# An antibody Fv against a bacterial Activator of Hsp90 ATPase homologue domain

Let us begin with an alanine. It sits in a helical stretch of our target, offering just a methyl group between an asparagine and an isoleucine. The target is a bacterial Activator of Hsp90 ATPase homologue 1/2-like C-terminal domain-containing protein, and our binder is an antibody Fv. Every structure and binding effect here is computed, not measured.

Target sequence: MTTFSTKRAIPASPSSVFAAFQNPDRLARWWGPHGFTNTFETFEFQPGGKWVFSMHGPDGKTYPNESMFVSIVPNSEIVIRHVCQPHFQLTITLQEHPAGTLLAWEQAFDDDSVANAIRHIVETANEQNLDRLCAEVQSDALSAS

Starting design: VH: QVQLVQSGAEVKKPGSSVKVSCKASGGTSDNLLISWVRQAPGQGLEWMGWIFININIANYAQKFQGRVIITADESSNTAYMELNSLKSEDTAVYYCAKVSYEYSDDSDSDTDYYLGIWGQGTMVTVSS VL: DIVLTQTPLSLPVSLGDQASISCRSSQSLVDDDGNNVLHWYLQKPGQSPKLLIYKASNRASGVPDRFSGSGSGTDFTLKISRVEAEDLGVYFCSQSLENAEYTFGAGTKLELK

This is the structural model for those sequences.
């Protein structure tokens, strides 16, 4: 099992970061690499809940996506099962940190040959996705002031 | 075993586009990785890109970025390579090839990839 | 960018000769598991390329044992112990070290004297 791991220090509390996942309007704004937008069909943010949506790429193509929330620990952990291809489980962990939150992103693929071939695409996409999360969290903090 | 059958030869004018198909049959694979390689007359092999048919994720060689579009149809197990703005130097035989791989261990280590099964080739002639 | 340099570009032989073809990489082709991700293909006239050797030294299914591959790191060799008429054609080395992206050598034409 091939796992892609990254970490990000986010200058916001774990509850502020968690809220960016929990709110479907916010999640739709930041999910995916640069240039992607999202249209949610189903968003059941609870353990065993379904997450069915379409990602719209900068290439003009639409990519259907189907996931399930395996577990959710408020302000602490979100485990997502990607049930369409490619098959993976994503574990997001939030820890309080002097700089705000230390987010851990761990993406475990079922098929190593798939993971290894797409590594360069996925690792870049994950960093862009985290850049967008950081921007979303900081934008909301400014609005709340 | 898996067999790759490509669409027939094409004659095109400069400035037009061509779309070559590659149908995979005879296997049961969830994640079929297809590479596209071309060969100009009397020249060597040039990798153009690949696609995972079931995932619809493509990767392109830098030389072809912006001119080539590689797509797939999951229901027919078919990959497509479309090359736009054709020039006379695009005259070549275009091959699809199934990427074969070996899983080397149960860690995050690299998988070894090689082009194990090749289509018959599609001659594309670009002439005025 | 990984560059593969093949020598010679043309190799005239008589049937029954031993033949040796070299492929040199600009970078080490050793992956994290210690495998040499260099492969050899034969393209006979009018045919698609066919895999001969994968991971430097492993013969593909149906390839006769007169073909052998060796080498590691940056220097690799394909040998044919006794050339037969069916062995004539162009031999390519290729590498696939990362992301299933391929680079090919320029080819070595094995031809009759």
């Amino acid at each position: 099992m091939t796992t892609f791991s990254t970490k990000r220090a986010i200058p916001a509390s774990p509850s502020s970061v968690f809220a960016a996942f929990q709110n479907p309007d916010r999640l739709a704004r930041w999910w995916g690499p640069h240039g992607f937008t999202n249209t949610f069909e189903t968003f059941e943010f609870q353990p065993g809940g379904k997450w069915v949506f379409s990602m719209h790429g900068p290439d003009g193509k639409t990519y259907p996506n189907e996931s399930m929330f395996v577990s959710i620990v408020p302000n602490s952990e979100i485990v997502i099962r990607h049930v369409c291809q490619p098959h993976f489980q994503l574990t997001i962990t939030l820890q309080e940190h002097p700089a705000g939150t230390l987010l851990a992103w761990e993406q475990a693929f079922d098929d190593d040959s798939v993971a290894n071939a797409i590594r360069h695409i996925v690792e870049t996409a994950n960093e862009q996705n985290l850049d967008r999360l950081c921007a979303e969290v900081q934008s909301d903090a400014l609005s709340a002031s | 075993q898996v067999q790759l059958v490509q669409s027939g030869a094409e004659v095109k004018k400069p400035g037009s586009s061509v779309k070559v198909s590659c149908k995979a049959s005879g296997g049961t694979s969830d994640n079929l990785l297809i590479s596209w390689v071309r060969q100009a007359p009397g020249q060597g092999l040039e990798w153009m890109g690949w696609i995972f048919i079931n995932i619809n994720i493509a990767n392109y060689a830098q030389k072809f970025q912006g001119r080539v579009i590689i797509t797939a149809d999951e229901s027919s197990n078919t990959a497509y390579m479309e090359l736009n703005s054709l020039k006379s130097e695009d005259t070549a035989v275009y091959y699809c090839a199934k990427v074969s791989y070996e899983y080397s261990d149960d860690s995050d280590s690299d998988t070894d990839y090689y082009l194990g099964i090749w289509g018959q080739g599609t001659m594309v002639t670009v002439s005025s | 960018d990984i560059v593969l340099t093949q020598t010679p570009l043309s190799l005239p032989v008589s049937l029954g000769d031993q033949a040796s073809i070299s492929c040199r990489s600009s970078q080490s082709l050793v992956d994290d598991d210690g495998n040499n991700v260099l492969h050899w293909y034969l393209q006979k006239p009018g045919q698609s390329p066919k895999l001969l050797i994968y991971k430097a030294s492993n013969r593909a299914s149906g390839v006769p044992d007169r073909f052998s591959g060796s080498g590691s790191g940056t220097d690799f060799t394909l040998k044919i112990s006794r050339v037969e008429a069916e062995d004539l054609g162009v031999y390519f080395c290729s590498q696939s070290l990362e992301n299933a992206e391929y680079t090919f050598g320029a080819g070595t034409k094995l031809e009759l004297k």

Numbering runs sequentially along each chain rather than following an antibody scheme. Our alanine is target Ala117, and at the outset heavy-chain Trp50, Phe52 and Tyr113 gather around it. Target Asp112, Ser113, Val114, Asn116 and Ile118 are helical too, while target Gln85, Pro86 and Asp111 lie in loops.

## Heavy-chain Tyr103Thr and light-chain Asn99Asp

For this binder, heavy-chain Tyr103Thr with light-chain Asn99Asp is predicted to hinder binding. Tyr103, in CDR-H3, only grazes target Asp112, while Asn99, in CDR-L3, rests against target His120 and hydrogen-bonds to it. The variant has no reliable pose, so we cannot see what becomes of either contact. We keep the starting design.

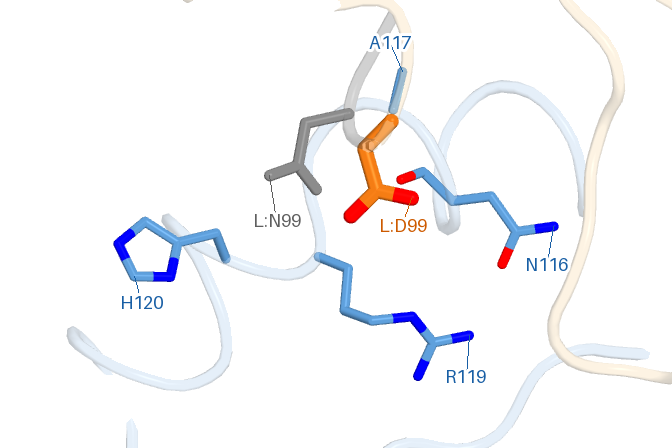
Light-chain Asn99Asp near target Asn116, Ala117, Arg119 and His120, with the old side chain gray, the new one orange and target residues blue. Dashes in these pictures mark polar contacts in a single prediction; the text follows the consensus of the predictions, so the two can differ.

## Heavy-chain Tyr101Ser/Tyr103Thr

In the presence of heavy-chain Tyr101Ser/Tyr103Thr, modelled binding appears enhanced. Position 101 gives up most of its contact with target Ser113, but Thr103 settles against target Asp112, which the tyrosine only brushed. Smaller polar side chains may let CDR-H3 fit this polar surface better, though neither substitution can take the credit alone. We carry both forward.

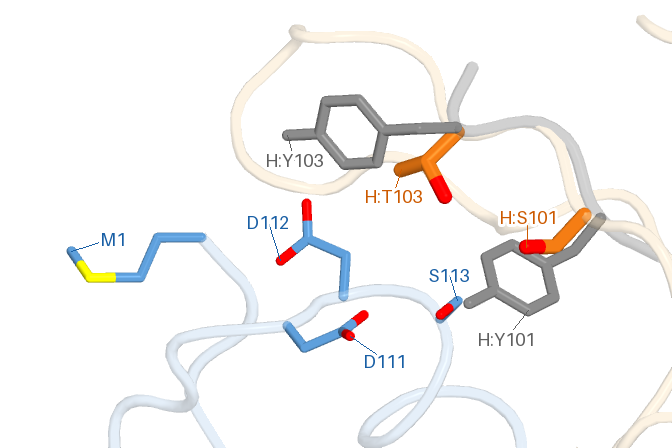
Heavy-chain Tyr101Ser/Tyr103Thr near target Asp111, Asp112 and Ser113.

## Heavy-chain Asn56Gly/Tyr114Trp and light-chain Asn99Asp

With heavy-chain Asn56Gly/Tyr114Trp and light-chain Asn99Asp, interaction with the target is expected to be favoured. In CDR-H2, position 56 loses its faint contact with target Lys61 and Tyr63. In CDR-H3, position 114 makes no lasting target contact before or after. Light-chain Asn99, by now merely skimming target Asn116, Ala117 and His120, becomes an aspartate that skims only Asn116. These contacts do not explain the gain. All three substitutions join the best design so far.

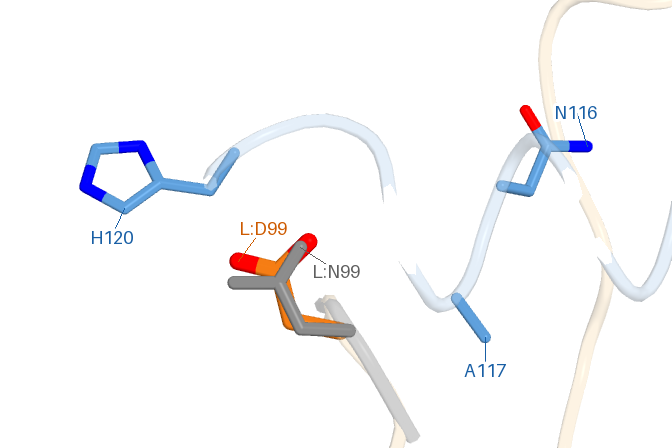
Light-chain Asn99Asp near target Asn116, Ala117 and His120.

## Heavy-chain Ile55Ser

Versus the best design so far, the heavy-chain Ile55Ser variant is predicted to be the weaker binder. Ile55, in CDR-H2, lies against target Gln85 and Pro86; serine reaches only Gln85, and the pose shifts. Heavy-chain Asn31 loses its hold on target Gln85, Asp111 and Val114. New contacts, including a hydrogen bond from Asn31 to target Ser113, apparently fail to compensate. Covering the proline may take a larger nonpolar group, so Ile55 stays.

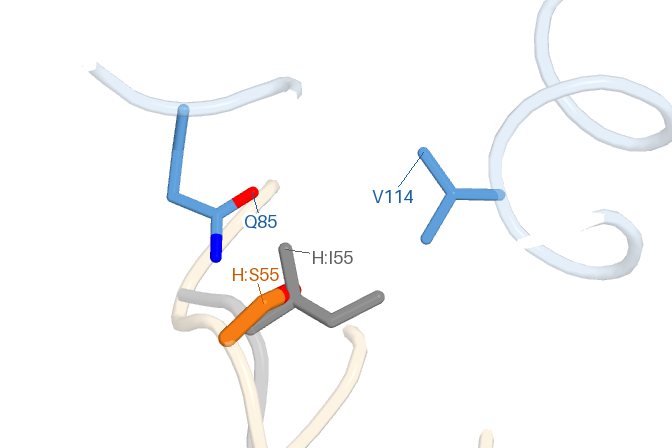
Heavy-chain Ile55Ser near target Gln85 and Val114, with the old binder laid onto the new pose.

## Heavy-chain Asp108Asn/Ser109His/Thr111Trp

Under heavy-chain Asp108Asn/Ser109His/Thr111Trp, predicted affinity moves sharply downward. Among these CDR-H3 residues, Asp108 has no persistent target contact, Ser109 grazes target Asn116, and Thr111 nestles against target Ser113 and Asn116, hydrogen-bonding to the latter. No dependable pose emerges for the variant. Tryptophan may overfill the threonine's space, but we cannot separate the substitutions, and we keep none.

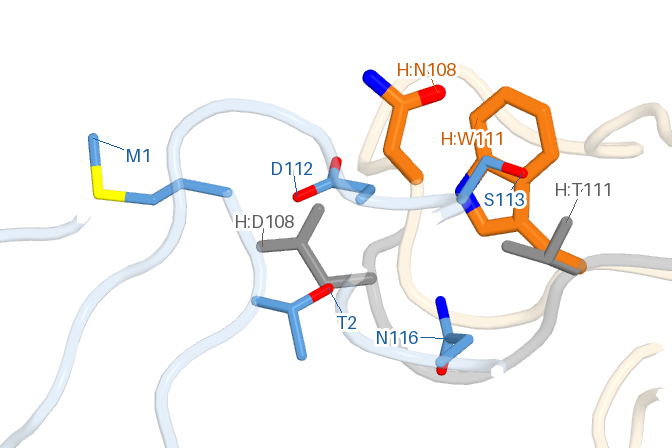
Heavy-chain Asp108Asn and Thr111Trp near target Asp112, Ser113 and Asn116.

## Heavy-chain Thr111Asn

For this binder, heavy-chain Thr111Asn is computed to hinder binding severely. Notice how much survives: asparagine still touches target Ser113 and still hydrogen-bonds to target Asn116. What goes is the close packing against Asn116. Threonine's compact, branched shape may matter alongside its hydroxyl, although this is a small visible change for so large a loss. We retain Thr111.

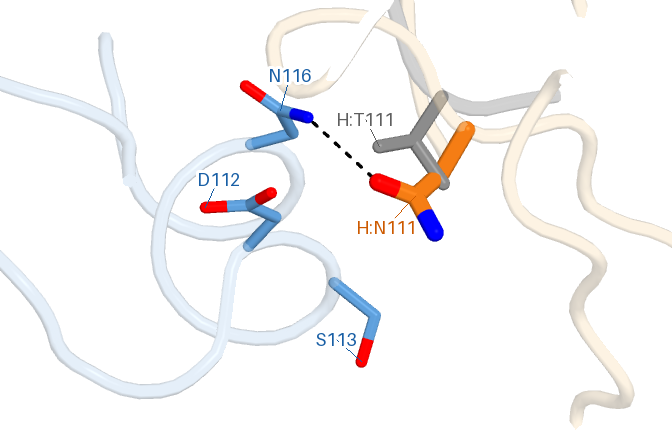
Heavy-chain Thr111Asn near target Asp112, Ser113 and Asn116.

## Heavy-chain Asp108Val

In the presence of heavy-chain Asp108Val, predicted binding appears greatly diminished. The aspartate has no stable contact with the target, yet with valine the model cannot settle on a pose. Contacts offer no explanation. Perhaps aspartate supports the shape of CDR-H3, or a hydrophobic group sits poorly in this polar loop. Asp108 remains.

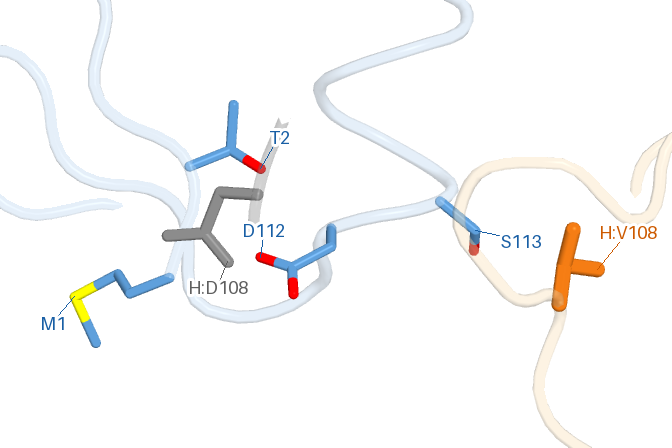
Heavy-chain Asp108Val near target Thr2, Asp112 and Ser113, with the variant laid onto the earlier design's pose.

## Heavy-chain Phe52Tyr

Under the heavy-chain Phe52Tyr variant, interaction with the target is expected to be strongly disfavoured. Phe52, in CDR-H2, covers the nonpolar patch of target Val114, Ala117 and Ile118. Tyrosine keeps Val114 but leaves the other two, instead meeting target Pro86 and hydrogen-bonding to target Gln85.

The pose shifts: heavy-chain Leu33 gains contact with target Ala117, but heavy-chain Asn31 and Ile55 lose target Gln85, and heavy-chain Ile57 loses target Ile118. The hydroxyl seems to find a polar partner at the cost of a good hydrophobic fit. We keep Phe52.

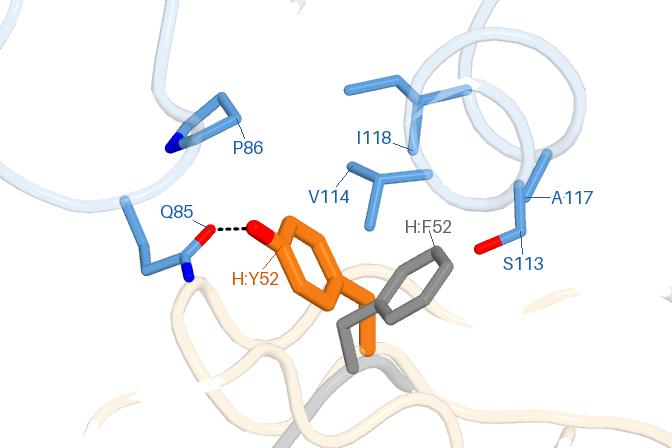
Heavy-chain Phe52Tyr near target Gln85, Pro86, Val114, Ala117 and Ile118.

## Heavy-chain Phe52Val

Against the best design so far, the heavy-chain Phe52Val variant is probably a much weaker binder, the model tells us. Where the ring spans target Val114, Ala117 and Ile118, valine scarcely reaches Ile118. Put this beside the tyrosine result, and the patch seems to need both reach and a wholly nonpolar side chain. Phe52 stays.

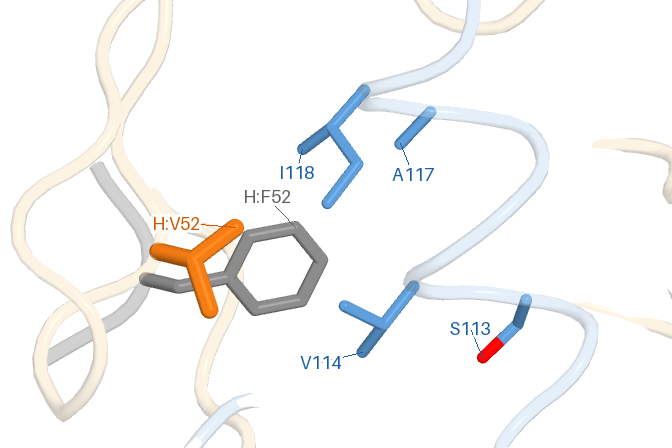
Heavy-chain Phe52Val near target Val114, Ala117 and Ile118.

## Heavy-chain Asn31Gln/Leu33Tyr/Asp108Leu

Under heavy-chain Asn31Gln/Leu33Tyr/Asp108Leu, computed affinity falls steeply. In CDR-H1, Asn31 hydrogen-bonds to target Gln85 and Asp111 and leans on target Val114, while Leu33 just brushes target Ala117. The variant cannot be placed with confidence. Longer side chains could disturb that arrangement, but we also replace Asp108 with a hydrophobic residue, as in the valine variant. The cause stays unresolved, and we drop all three.

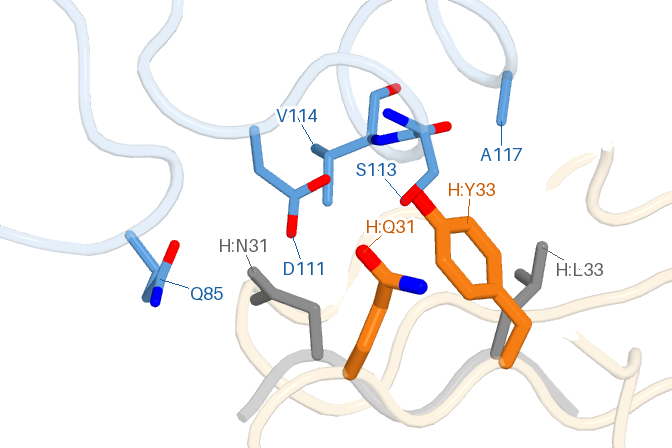
Heavy-chain Asn31Gln and Leu33Tyr near target Gln85, Asp111, Val114 and Ala117, with the variant laid onto the earlier design's pose.

## Heavy-chain Trp50Leu/Ile57Phe

For this binder, heavy-chain Trp50Leu/Ile57Phe is predicted to hinder binding badly. Both positions are in CDR-H2, where Trp50 lies over target Ala117 and Ile118, and Ile57 also meets Ile118. The variant yields no trustworthy pose. Both replacements are hydrophobic, so shape may be the issue, at either position or both. We leave them as they were.

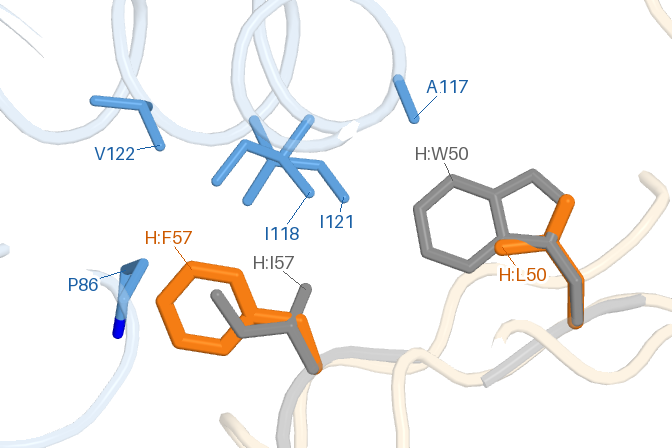
Heavy-chain Trp50Leu/Ile57Phe near target Ala117, Ile118 and Ile121, with the variant laid onto the earlier design's pose.

## Heavy-chain Leu33Gly

In the presence of heavy-chain Leu33Gly, modelled binding appears much diminished. Leucine makes only glancing contact with target Ala117, too little to explain why the glycine variant has no convincing pose. It may brace neighbouring binder side chains, whereas glycine would leave a gap and loosen CDR-H1. We keep Leu33.

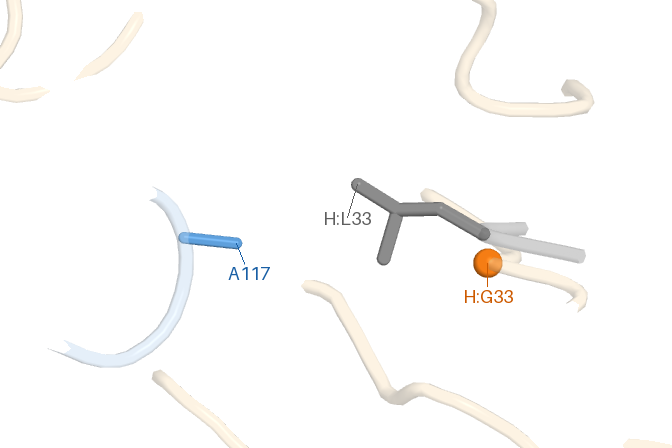
Heavy-chain Leu33Gly near target Ala117.

## Heavy-chain Phe52Trp/Ile55Gln/Thr111Tyr

With heavy-chain Phe52Trp/Ile55Gln/Thr111Tyr, the prediction is that interaction will be heavily disfavoured. This alters Phe52 on the target's nonpolar patch, Ile55 on target Gln85 and Pro86, and Thr111 on target Ser113 and Asn116. No clear pose results. Added bulk at 52 or 111, or polarity at 55, could each contribute. None is carried forward.

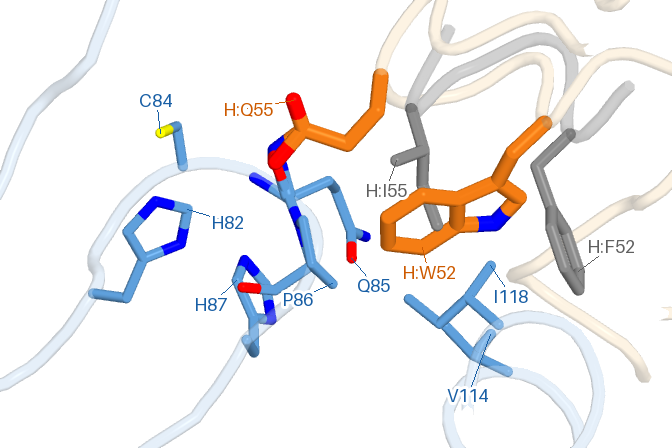
Heavy-chain Phe52Trp and Ile55Gln near target Gln85, Pro86, Val114 and Ile118.

## Heavy-chain Ile55Phe

Versus the best design so far, the heavy-chain Ile55Phe variant is predicted to be the stronger binder. Phenylalanine preserves isoleucine's contacts with target Gln85 and Pro86 and extends to target Val114, bridging loop and helix. Aromatic rings often pair well with proline, and the broader coverage seems to outweigh the loss of heavy-chain Asn31's hydrogen bond to target Asp111. We carry Phe55 forward.

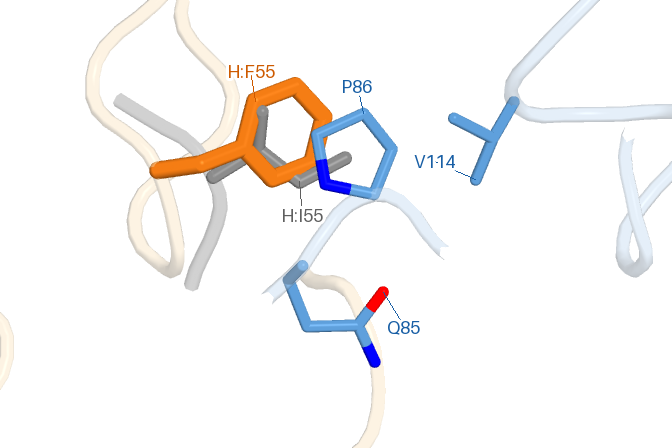
Heavy-chain Ile55Phe near target Gln85, Pro86 and Val114.

## Heavy-chain Phe55Asp

Under heavy-chain Phe55Asp, expected affinity drops a long way. The ring that covers target Gln85, Pro86 and Val114 gives way to a short, charged side chain, and the pose becomes uncertain. Burying a carboxylate against proline and valine would be costly. Together with the serine result, this suggests that the position wants nonpolar bulk. Phe55 stays.

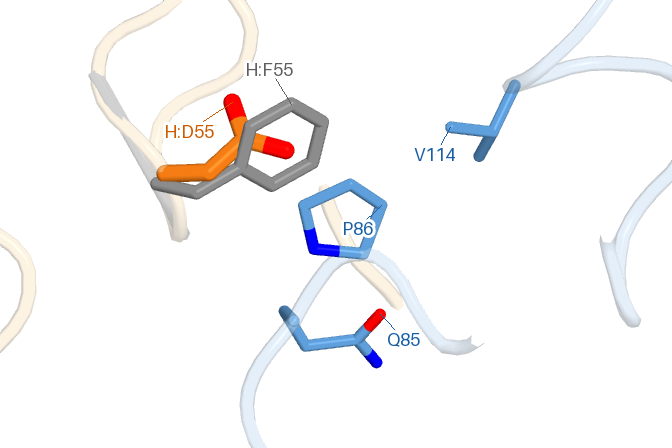
Heavy-chain Phe55Asp near target Gln85, Pro86 and Val114, with the variant laid onto the earlier design's pose.

## Heavy-chain Asn31Gln/Ser109Leu/Thr111Gln

For this binder, heavy-chain Asn31Gln/Ser109Leu/Thr111Gln is modelled as hindering binding greatly. Asn31 hydrogen-bonds to target Gln85, while Thr111 and now Ser109 hydrogen-bond to target Asn116, the serine through a backbone interaction. Every replacement is larger, and no firm pose remains. Crowding of these short polar links is plausible, but we cannot assign it to one position. We keep none of them.

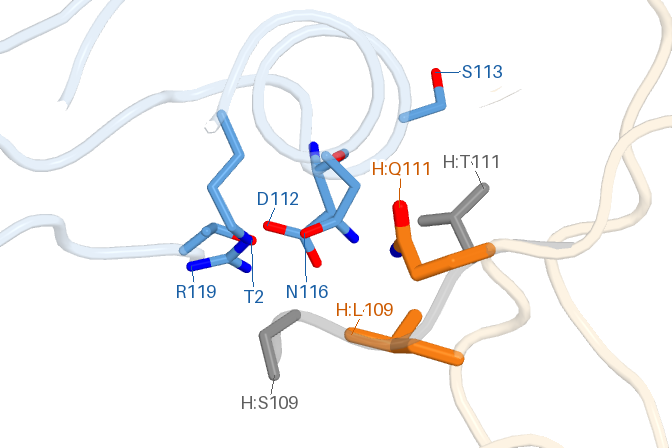
Heavy-chain Ser109Leu and Thr111Gln near target Ser113, Asn116 and Arg119, with the variant laid onto the earlier design's pose.

## Heavy-chain Tyr113Phe

In the presence of heavy-chain Tyr113Phe, computed binding appears diminished. This CDR-H3 tyrosine lies along target Ser113, Asn116 and Ala117 and hydrogen-bonds to the backbone of Ser113 and Ala117. Phenylalanine still rests on Asn116 and Ala117 but loses those bonds and the Ser113 contact. Heavy-chain Ser109 also loses its hydrogen bond to target Asn116, and heavy-chain Thr111 its packing there. The hydroxyl seems to anchor the surrounding loop, so we keep Tyr113.

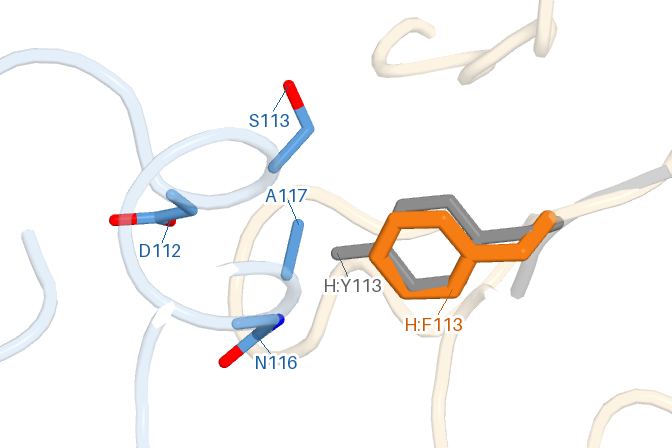
Heavy-chain Tyr113Phe near target Ser113, Asn116 and Ala117.

## What this target wants from a binder

The best design overall carries heavy-chain Ile55Phe/Asn56Gly/Tyr101Ser/Tyr103Thr/Tyr114Trp and light-chain Asn99Asp. It is predicted to bind far better than the starting design, with a confidently modelled interface.

Final design: VH: QVQLVQSGAEVKKPGSSVKVSCKASGGTSDNLLISWVRQAPGQGLEWMGWIFINFGIANYAQKFQGRVIITADESSNTAYMELNSLKSEDTAVYYCAKVSSETSDDSDSDTDYWLGIWGQGTMVTVSS VL: DIVLTQTPLSLPVSLGDQASISCRSSQSLVDDDGNNVLHWYLQKPGQSPKLLIYKASNRASGVPDRFSGSGSGTDFTLKISRVEAEDLGVYFCSQSLEDAEYTFGAGTKLELK

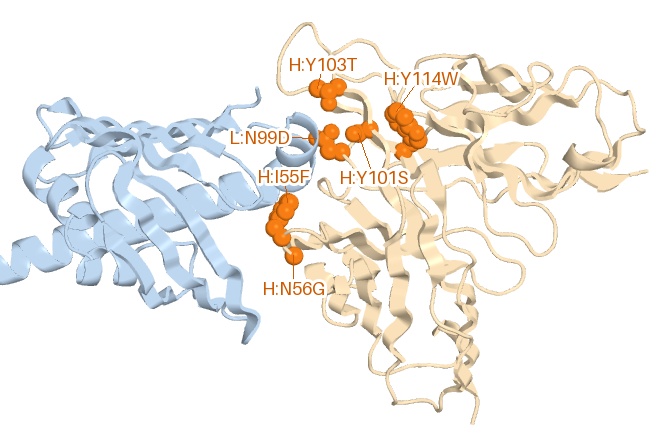
The whole final complex, with the target pale blue, the binder pale orange and side chains that differ from the start as orange spheres.

So what do the predictions favour? First, aromatic cover for the target's nonpolar surface: heavy-chain Trp50 and Phe52 over target Ala117 and Ile118, with Phe52 also on target Val114, and heavy-chain Phe55 joining Val114 to target Gln85 and Pro86.

Second, well-fitted polar side chains around that core. Heavy-chain Asn31 hydrogen-bonds to target Gln85, heavy-chain Ser109 and Thr111 hold target Asn116, and heavy-chain Thr103 meets target Asp112. Heavy-chain Tyr113 supplies both a ring and a hydroxyl for the target's helical backbone.

On the heavy chain, the predictions argue against shrinking Phe52 or adding a hydroxyl to it, placing small polar or charged residues at 55, swapping Thr111 for asparagine, or removing the hydroxyl of Tyr113. They also favour preserving Leu33 and Asp108, which have little or no contact with the target yet are costly to replace with glycine and valine, respectively.